Researcher: Which surface of this bacterial DUF2958 domain-containing protein does the antibody Fv cover?
Target: MKLLTAADRRALPALYAQESRGYDAVAYVKFFDPCGAATWYITEFDGDDILFGLCDLGFGEPELGYVNLSELQAVRGPLGLGVERDLYWTPRALRECAVSGVLR
Starting Fv: VH: EVQLVESGGGLVQPGGSLRLSCAASGFTLSSYAIHWVRQAPGKGLEWVASIYSKKNLKSYADSVKGRFTISADTSKNTAYLQMNSLRAEDTAVYYCAREDILEILGVIILRNGMDYWGQGTLVTVSS VL: DIQMTQSPSSLSASVGDRVTITCRASQSIYSKLAWYQQKPGKAPKLLIYSASTLQSGVPSRFSGSRSGTDFTLTISSLQPEDFATYYCQQYLRLRATFGQGTKVEIK

Modelled complex:
Amino acid sequence: MKLLTAADRRALPALYAQESRGYDAVAYVKFFDPCGAATWYITEFDGDDILFGLCDLGFGEPELGYVNLSELQAVRGPLGLGVERDLYWTPRALRECAVSGVLR
Amino acid sequence: EVQLVESGGGLVQPGGSLRLSCAASGFTLSSYAIHWVRQAPGKGLEWVASIYSKKNLKSYADSVKGRFTISADTSKNTAYLQMNSLRAEDTAVYYCAREDILEILGVIILRNGMDYWGQGTLVTVSS
Amino acid sequence: DIQMTQSPSSLSASVGDRVTITCRASQSIYSKLAWYQQKPGKAPKLLIYSASTLQSGVPSRFSGSRSGTDFTLTISSLQPEDFATYYCQQYLRLRATFGQGTKVEIK
């Protein structure tokens, strides 16, 4: 499944563009694993393959990290389902993406 | 045993160029982030550039962007720093260091800070 | 850029003293902070990562803590070999920033 739309590619700022915003950085896109607990809140994109965001992988505290779009699109779970884009996501600050005490 | 050995430092005139090498042994260089950090005489540590060659992820300090290029040759297990248009303020000991990368479900997380450092190579930019 | 403000710039202490060095980040870096020790003429040595996790082989007299964007390195009982300069460093992204350093001198 293609995870980014043309609109997403236009909205996502370049890597480091939101560095100074800290918790106020906006997550423009949310991805999730429908077969598990993993969730990716994407704040930045290099225009090619490198995403950056808050990644909650379901077995620890969420972490900021880089992820390759191509690799994320290739993920398949035990049921053969891949990572999905949250179609109802509205952009919001990272501080609004995590329950209090979830960010490390 | 993990080792990083820098080489290629020396005396160069302003406007000149040098290429530094960071030869890694005891680990696969492409599986770690490699950093160049410099220290001017009597001054603190200043980060210069980083590479995670497995994913072609690179970054540069603003002070060197456009003048310095970081690269890696995985067949030689070596990282490089090409330094062009050198200035007097680039005079420093240049260290290379590695940083462990955690990869889970394609996510790349910086984890441990810089756990192993080389002994440095001196670059002097002077007329 | 994320600025790391380290204090004090230098201090003098006696063997056996408790030493505290602080570092403040200009924005949240979560727990992505490392402390390094550097002796004259030597490369830095990692002491602590993730704000409070002791690197293997580092004596237990070293500890780190975090309160928001304020980070502290503590040496519970200063030893002669601890005479060095200490740096904090954020590693939130593949773009590091160091504090300016704290020189610890023995009286």

Modeller: It covers a patch of strands around W40, E63 and Y66, flanked by loops and by helices carrying E19 and E71. Bare residue names are the target's, H: and L: mark the heavy and light chains, and numbering is sequential along each chain. Nothing here comes from measurement; all structures and effects are predicted.

Researcher: In the first trial, do H:L57F, H:I109V and L:S28A gain or lose affinity?

Modeller: They lose predicted affinity. H:F57 in CDR-H2 still lies against I50 and Y66, and H:V109 in CDR-H3 against E63, but L:A28 in CDR-L1 only grazes Y23. L:L94 also loses its backbone hydrogen bonds to Y16 and Y66, which may be the cost.

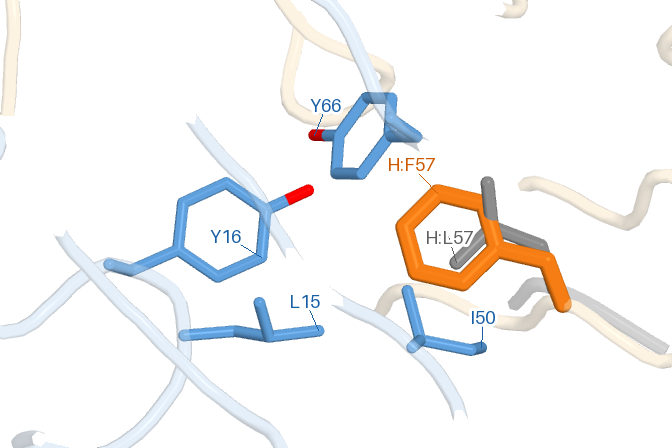
H:L57F beside I50 and Y66, with the old side chain gray, the new one orange and target residues blue. Each close-up shows one of several predicted models, with close polar atoms joined by dashes; the text follows the consensus of the predictions, so the two can differ.

Researcher: Do L:Q27F and L:R95H strengthen or weaken the complex?

Modeller: They strengthen it in the prediction and become the baseline. In CDR-L1, L:F27 trades a hydrogen bond to the E19 backbone for packing on E19, still touching S20. L:H95 in CDR-L3 rests on Y16 as arginine did, and H:G106 gains a backbone bond with N68. Neither mutation can be credited alone.

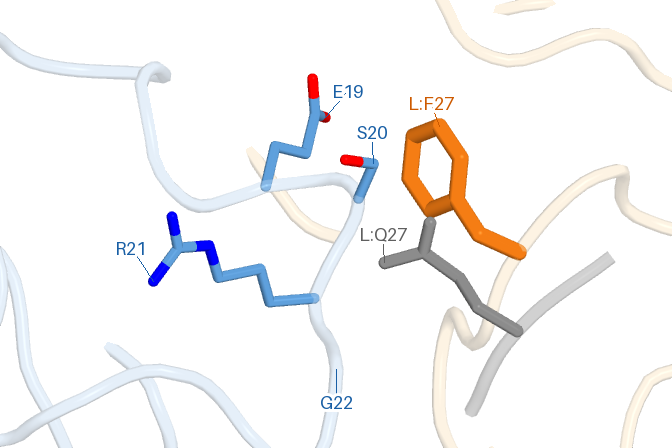
L:Q27F with E19, S20 and G22.

Researcher: Are H:V107E and H:I109Y enhancing, neutral or detrimental?

Modeller: Detrimental to computed affinity. H:V107 in CDR-H3 sits against W40, C55 and L57. Glutamate hydrogen-bonds to W40 and the G65 backbone but leaves L57, while H:Y109 spreads from E63 onto L64 and G65. A charge in this greasy patch probably costs more than those bonds repay.

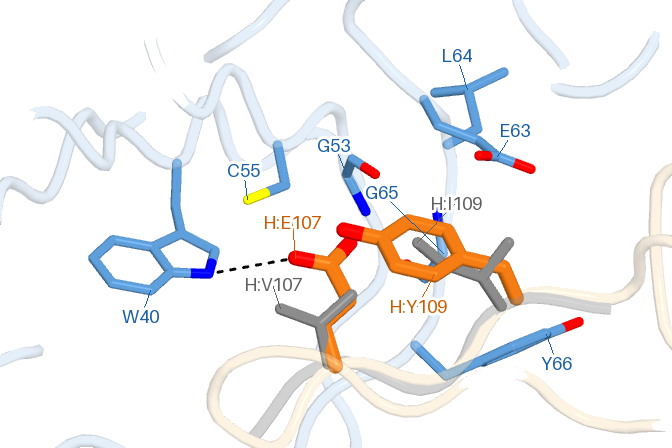
H:V107E and H:I109Y near W40, C55 and E63.

Researcher: Do H:G106L and L:R93Q do anything to binding?

Modeller: Yes, they are expected to weaken it. H:L106 in CDR-H3 reaches E71 and L72 but drops the N68 bond. In CDR-L3, L:Q93 replaces arginine's salt bridge to E44 with hydrogen bonds to E44 and Y66, plausibly a poor exchange on an acidic surface.

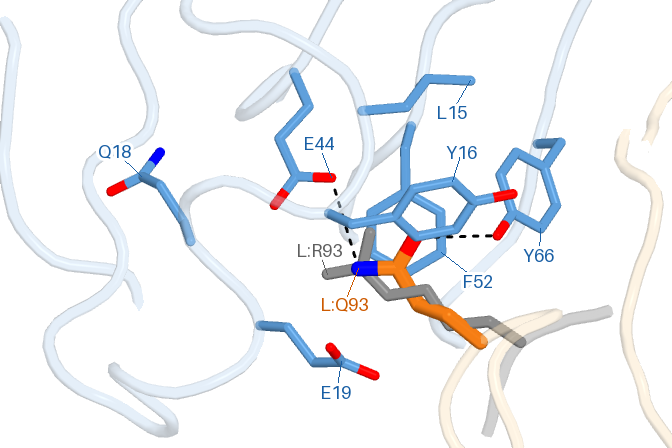
L:R93Q among Y16, E44, F52 and Y66.

Researcher: Do L:S31R and L:L94V make the binder less effective?

Modeller: Yes, by prediction. L:R31 in CDR-L1 merely brushes G101 and V102, where serine had no lasting contact. L:V94 in CDR-L3 keeps its backbone bond to Y66 and adds packing there. The loss may lie elsewhere, since the bonds from H:G106 to N68 and L:R66 to Y23 disappear.

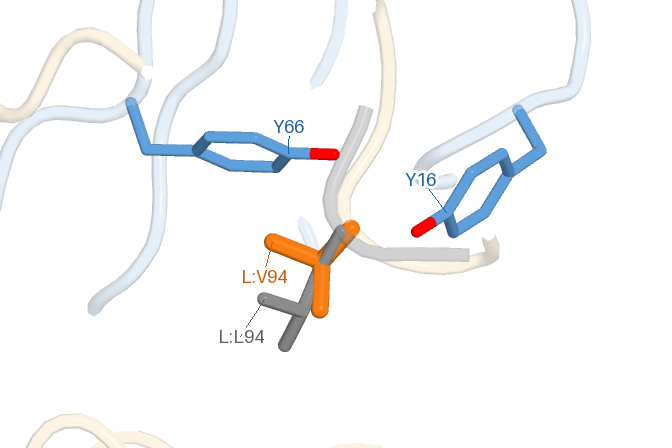
L:L94V with Y16 and Y66.

Researcher: Do H:G106F and H:I109N reduce the hold on the target?

Modeller: No, the modelled hold is about the same, and the baseline stays. H:F106 gives up the N68 bond to cover L72 and V75. H:N109 turns packing on E63 into hydrogen bonds with E63 and the L64 backbone, while H:V107 leaves W40. Gains and losses may cancel.

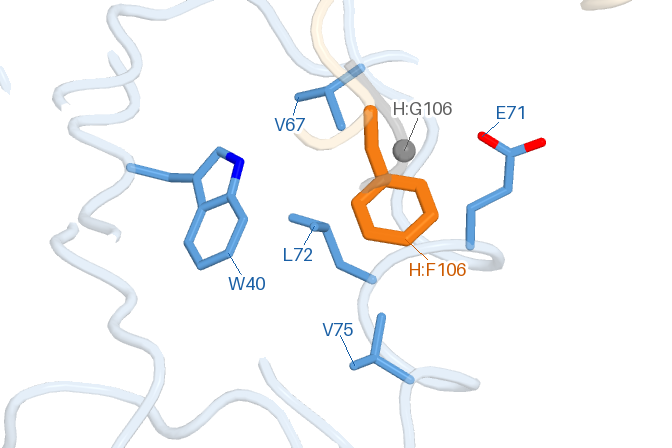
H:G106F near L72 and V75.

Researcher: With L:F27Q and L:H95K, is affinity gained or lost?

Modeller: Lost, according to the prediction. L:Q27 recovers its bond to the E19 backbone in place of packing on E19 and S20, and L:K95 stays on Y16, adding a backbone bond. Yet the H:G106 bond to N68 goes, as does H:L105's contact with W40. The local contacts alone don't explain the result.

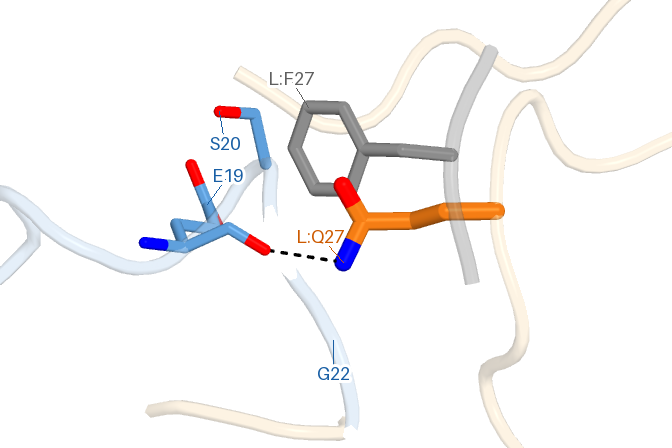
L:F27Q beside E19, S20 and G22.

Researcher: Is the complex stronger or weaker with H:L57F and L:F27V?

Modeller: It is predicted to be weaker. H:F57 adds N68 to its neighbours I50 and Y66, while L:V27 shifts from E19 toward G22. Both trials with H:F57 fall behind, so the ring may be too bulky, though it is never tested alone.

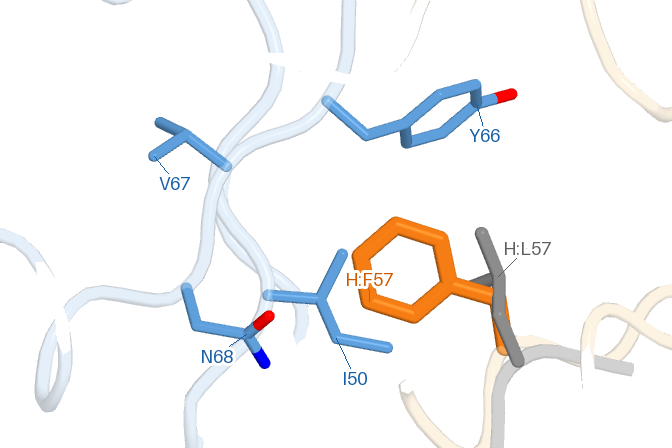
H:L57F with I50, Y66 and N68.

Researcher: How would you classify H:V107F, L:F27E and L:R93Y?

Modeller: As severely detrimental to predicted affinity. H:F107 spreads along the strand from E63 to V67 but leaves L57, and may crowd the site. L:E27 touches only S20 and brings an acid near E19. L:Y93 keeps the packing on Y16, E19 and F52 but forfeits the E44 salt bridge.

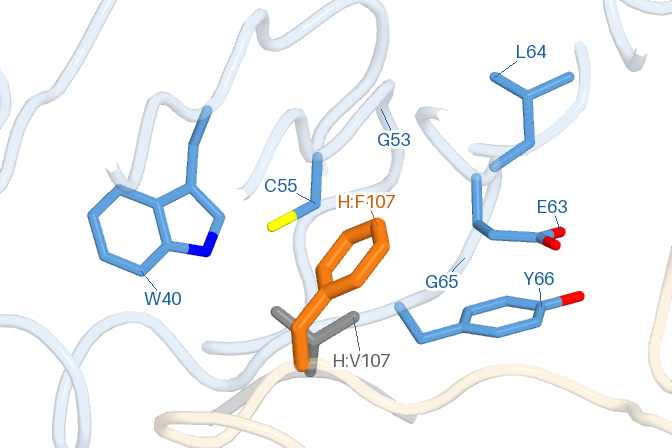
H:V107F against W40, C55 and E63 through Y66.

Researcher: Does pairing H:V107Q with L:R93Y affect binding at all?

Modeller: Yes, modelled binding weakens, though less than in the previous trial. H:Q107 bonds to the E63 backbone and touches C55 and V67, but abandons W40 and L57. The E44 salt bridge is again missing. The previous, larger drop therefore probably involves H:F107 or L:E27.

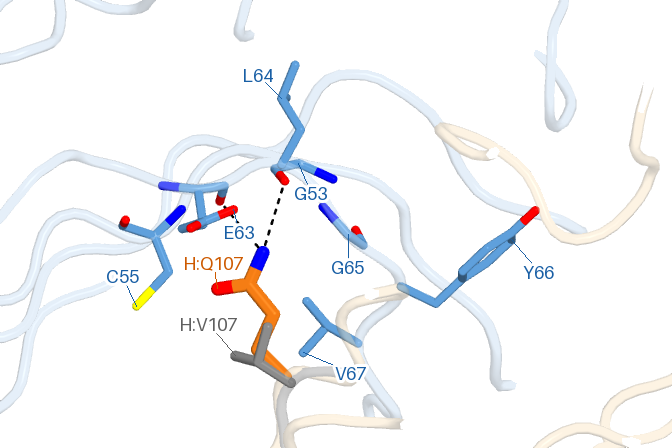
H:V107Q near C55, E63 and V67.

Researcher: Is the binder less effective with L:L94S and L:H95P?

Modeller: Yes, it is expected to be. L:S94 makes its backbone bond to Y16 instead of Y66, and L:P95 loses hold of Y16. Both H:L57 and H:I108 come off Y66, suggesting that this CDR-L3 change disturbs both chains' seating around that tyrosine.

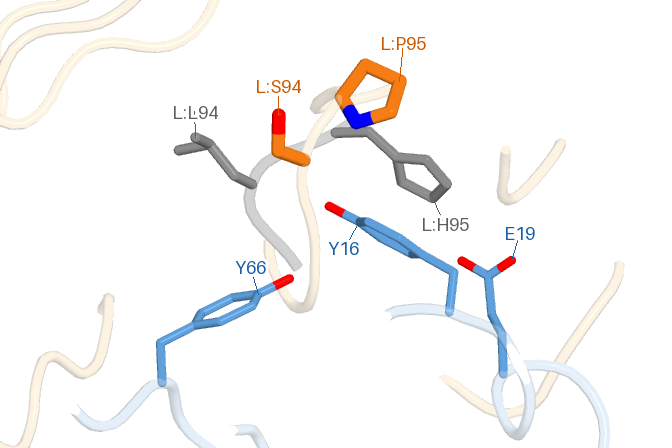
L:L94S and L:H95P with Y16, E19 and Y66.

Researcher: Do L:F27Q and L:Y30D loosen the hold?

Modeller: No, the predicted hold becomes firmer, making this the baseline. L:Q27 again bonds to the E19 backbone. In CDR-L1, L:Y30 touches G22, Y23, L64, V102 and L103, whereas aspartate concentrates on Y23, packing and hydrogen-bonding there. Since L:F27Q also appears in a losing trial, L:D30 is the likelier contributor.

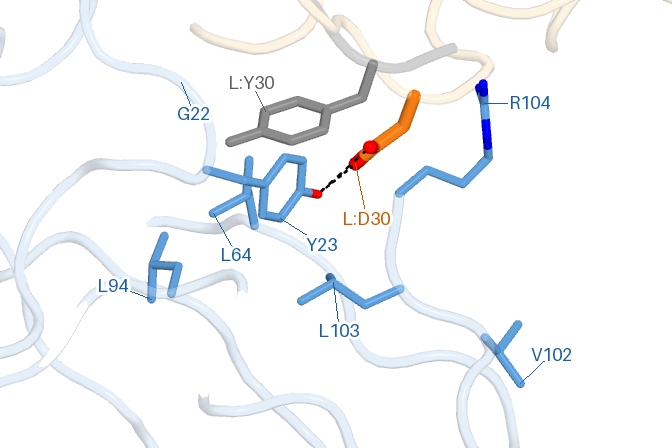
L:Y30D near Y23, L64, V102 and R104.

Researcher: Do H:I101V, H:G106V and L:D30Y gain or lose affinity against that baseline?

Modeller: They lose computed affinity. H:101 in CDR-H3 stays off the target either way, and H:V106 exchanges the N68 bond for packing on E71 and L72. L:Y30 regains L64 and V102 but loses the hydrogen bond to Y23, consistent with a preference for aspartate.

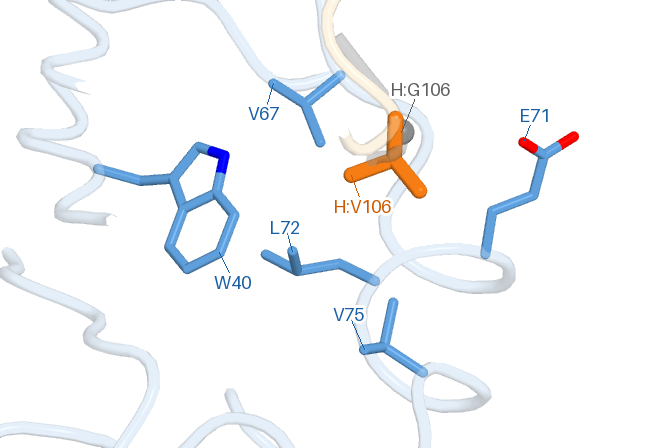
H:G106V near E71, L72 and V75.

Researcher: Do H:V107I and L:L92E strengthen the complex or weaken it?

Modeller: They weaken the modelled complex. H:I107 keeps C55 and L57 but loses W40, so even an extra methyl may fit poorly. L:E92 in CDR-L3 still touches L64, but sets a charge against a hydrophobic side chain that leucine matches naturally.

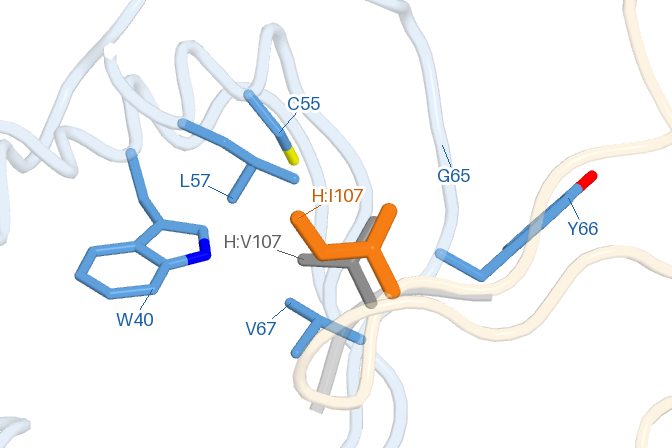
H:V107I with W40, C55 and L57.

Researcher: Would you call H:L57I, H:G106V and H:I109L enhancing, neutral or detrimental?

Modeller: Enhancing, by prediction, and all join the baseline. H:I57 retains I50 and Y66, and H:L109 retains E63. H:V106 gives up the N68 bond and covers E71, L72 and V75, while H:I104 and H:L105 settle on the target's L57. The added hydrophobic contact may help, but H:G106V also features in a losing trial, so credit belongs to the combination.

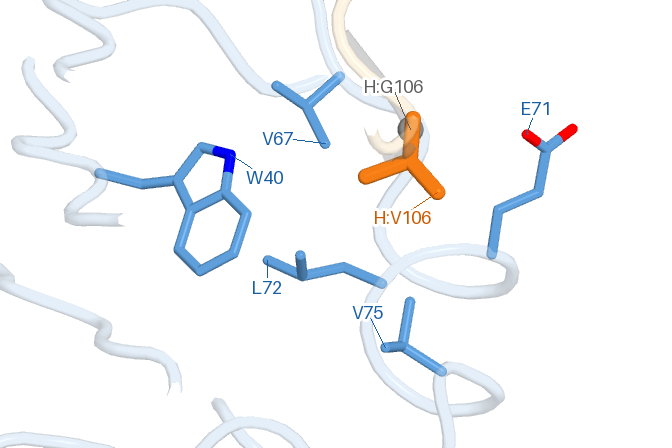
H:G106V beside E71, L72 and V75.

Researcher: Do H:I104W, H:V106W and L:S28Y change binding?

Modeller: Yes, predicted binding weakens. In CDR-H3, H:W104 adds F59 to its contact with L57, and H:W106 swaps E71 for W40. L:Y28 extends from Y23 to V102, while neighbouring L:D30 loses its packing on Y23 and the baseline's salt bridge with R104. The rings may displace better contacts than they add.

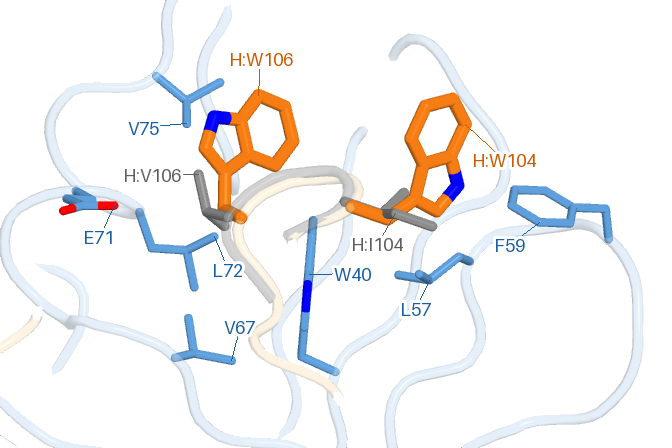
H:V106W and H:I104W among W40, L57, F59 and L72.

Researcher: Do H:K58T and H:I108V leave the binder less effective?

Modeller: No, it is predicted to be about equally effective, so the baseline stands. H:T58 in CDR-H2 only skims Y16, where lysine had no stable contact. H:V108 in CDR-H3 preserves both the packing and the backbone bond with Y66, which probably explains the tolerance.

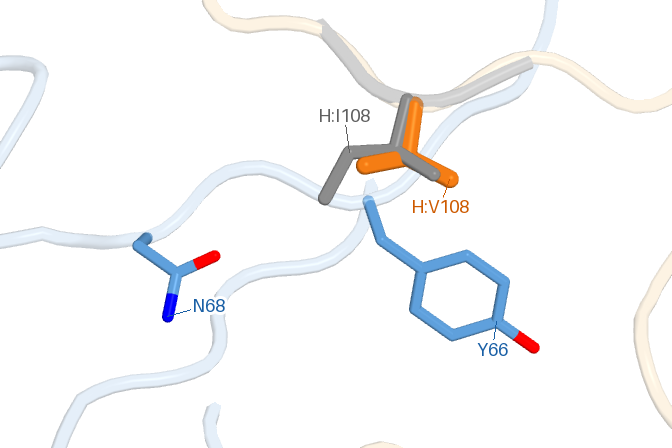
H:I108V with Y66 and N68.

Researcher: Which design is best overall?

Modeller: The one carrying H:L57I, H:G106V, H:I109L, L:Y30D and L:R95H. Its predicted binding is far better than the start's, with a confidently modelled interface.
Final Fv: VH: EVQLVESGGGLVQPGGSLRLSCAASGFTLSSYAIHWVRQAPGKGLEWVASIYSKKNIKSYADSVKGRFTISADTSKNTAYLQMNSLRAEDTAVYYCAREDILEILVVILLRNGMDYWGQGTLVTVSS VL: DIQMTQSPSSLSASVGDRVTITCRASQSIDSKLAWYQQKPGKAPKLLIYSASTLQSGVPSRFSGSRSGTDFTLTISSLQPEDFATYYCQQYLRLHATFGQGTKVEIK

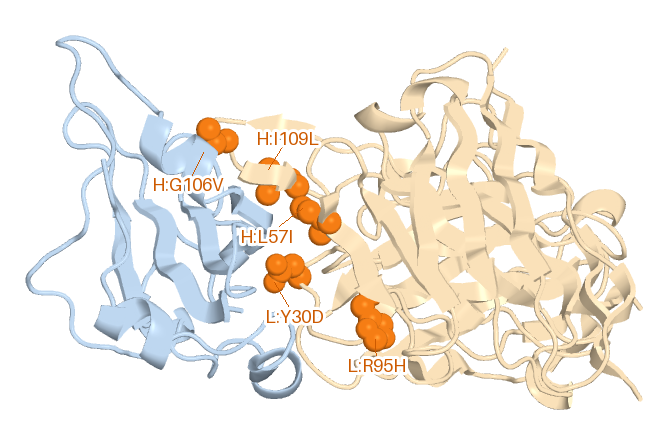
The final complex, with the target pale blue, the binder pale orange and side chains differing from the start as orange spheres.

Researcher: What does this target want from a binder?

Modeller: The predictions favor an aliphatic CDR-H3, with valine at H:107 against W40, C55 and L57, a compact hydrophobe at H:106 over L72 and V75, and H:I104 and H:L105 on the target's L57. Y66 takes backbone bonds from H:108 and L:94 and aliphatic packing from H:57, while L:L92 covers L64.

Around that core they favor complementary charges: L:R93 with E44, H:K55 with E71, L:K32 and H:R111 with E63, and L:D30 with R104, also bonding to Y23. L:H95 rests on Y16.

They disfavor larger or polar residues at H:107, losing arginine at L:93, phenylalanine at H:57, an acid at L:92 and proline at L:95. Each warning comes from combined mutations, so individual blame remains an inference.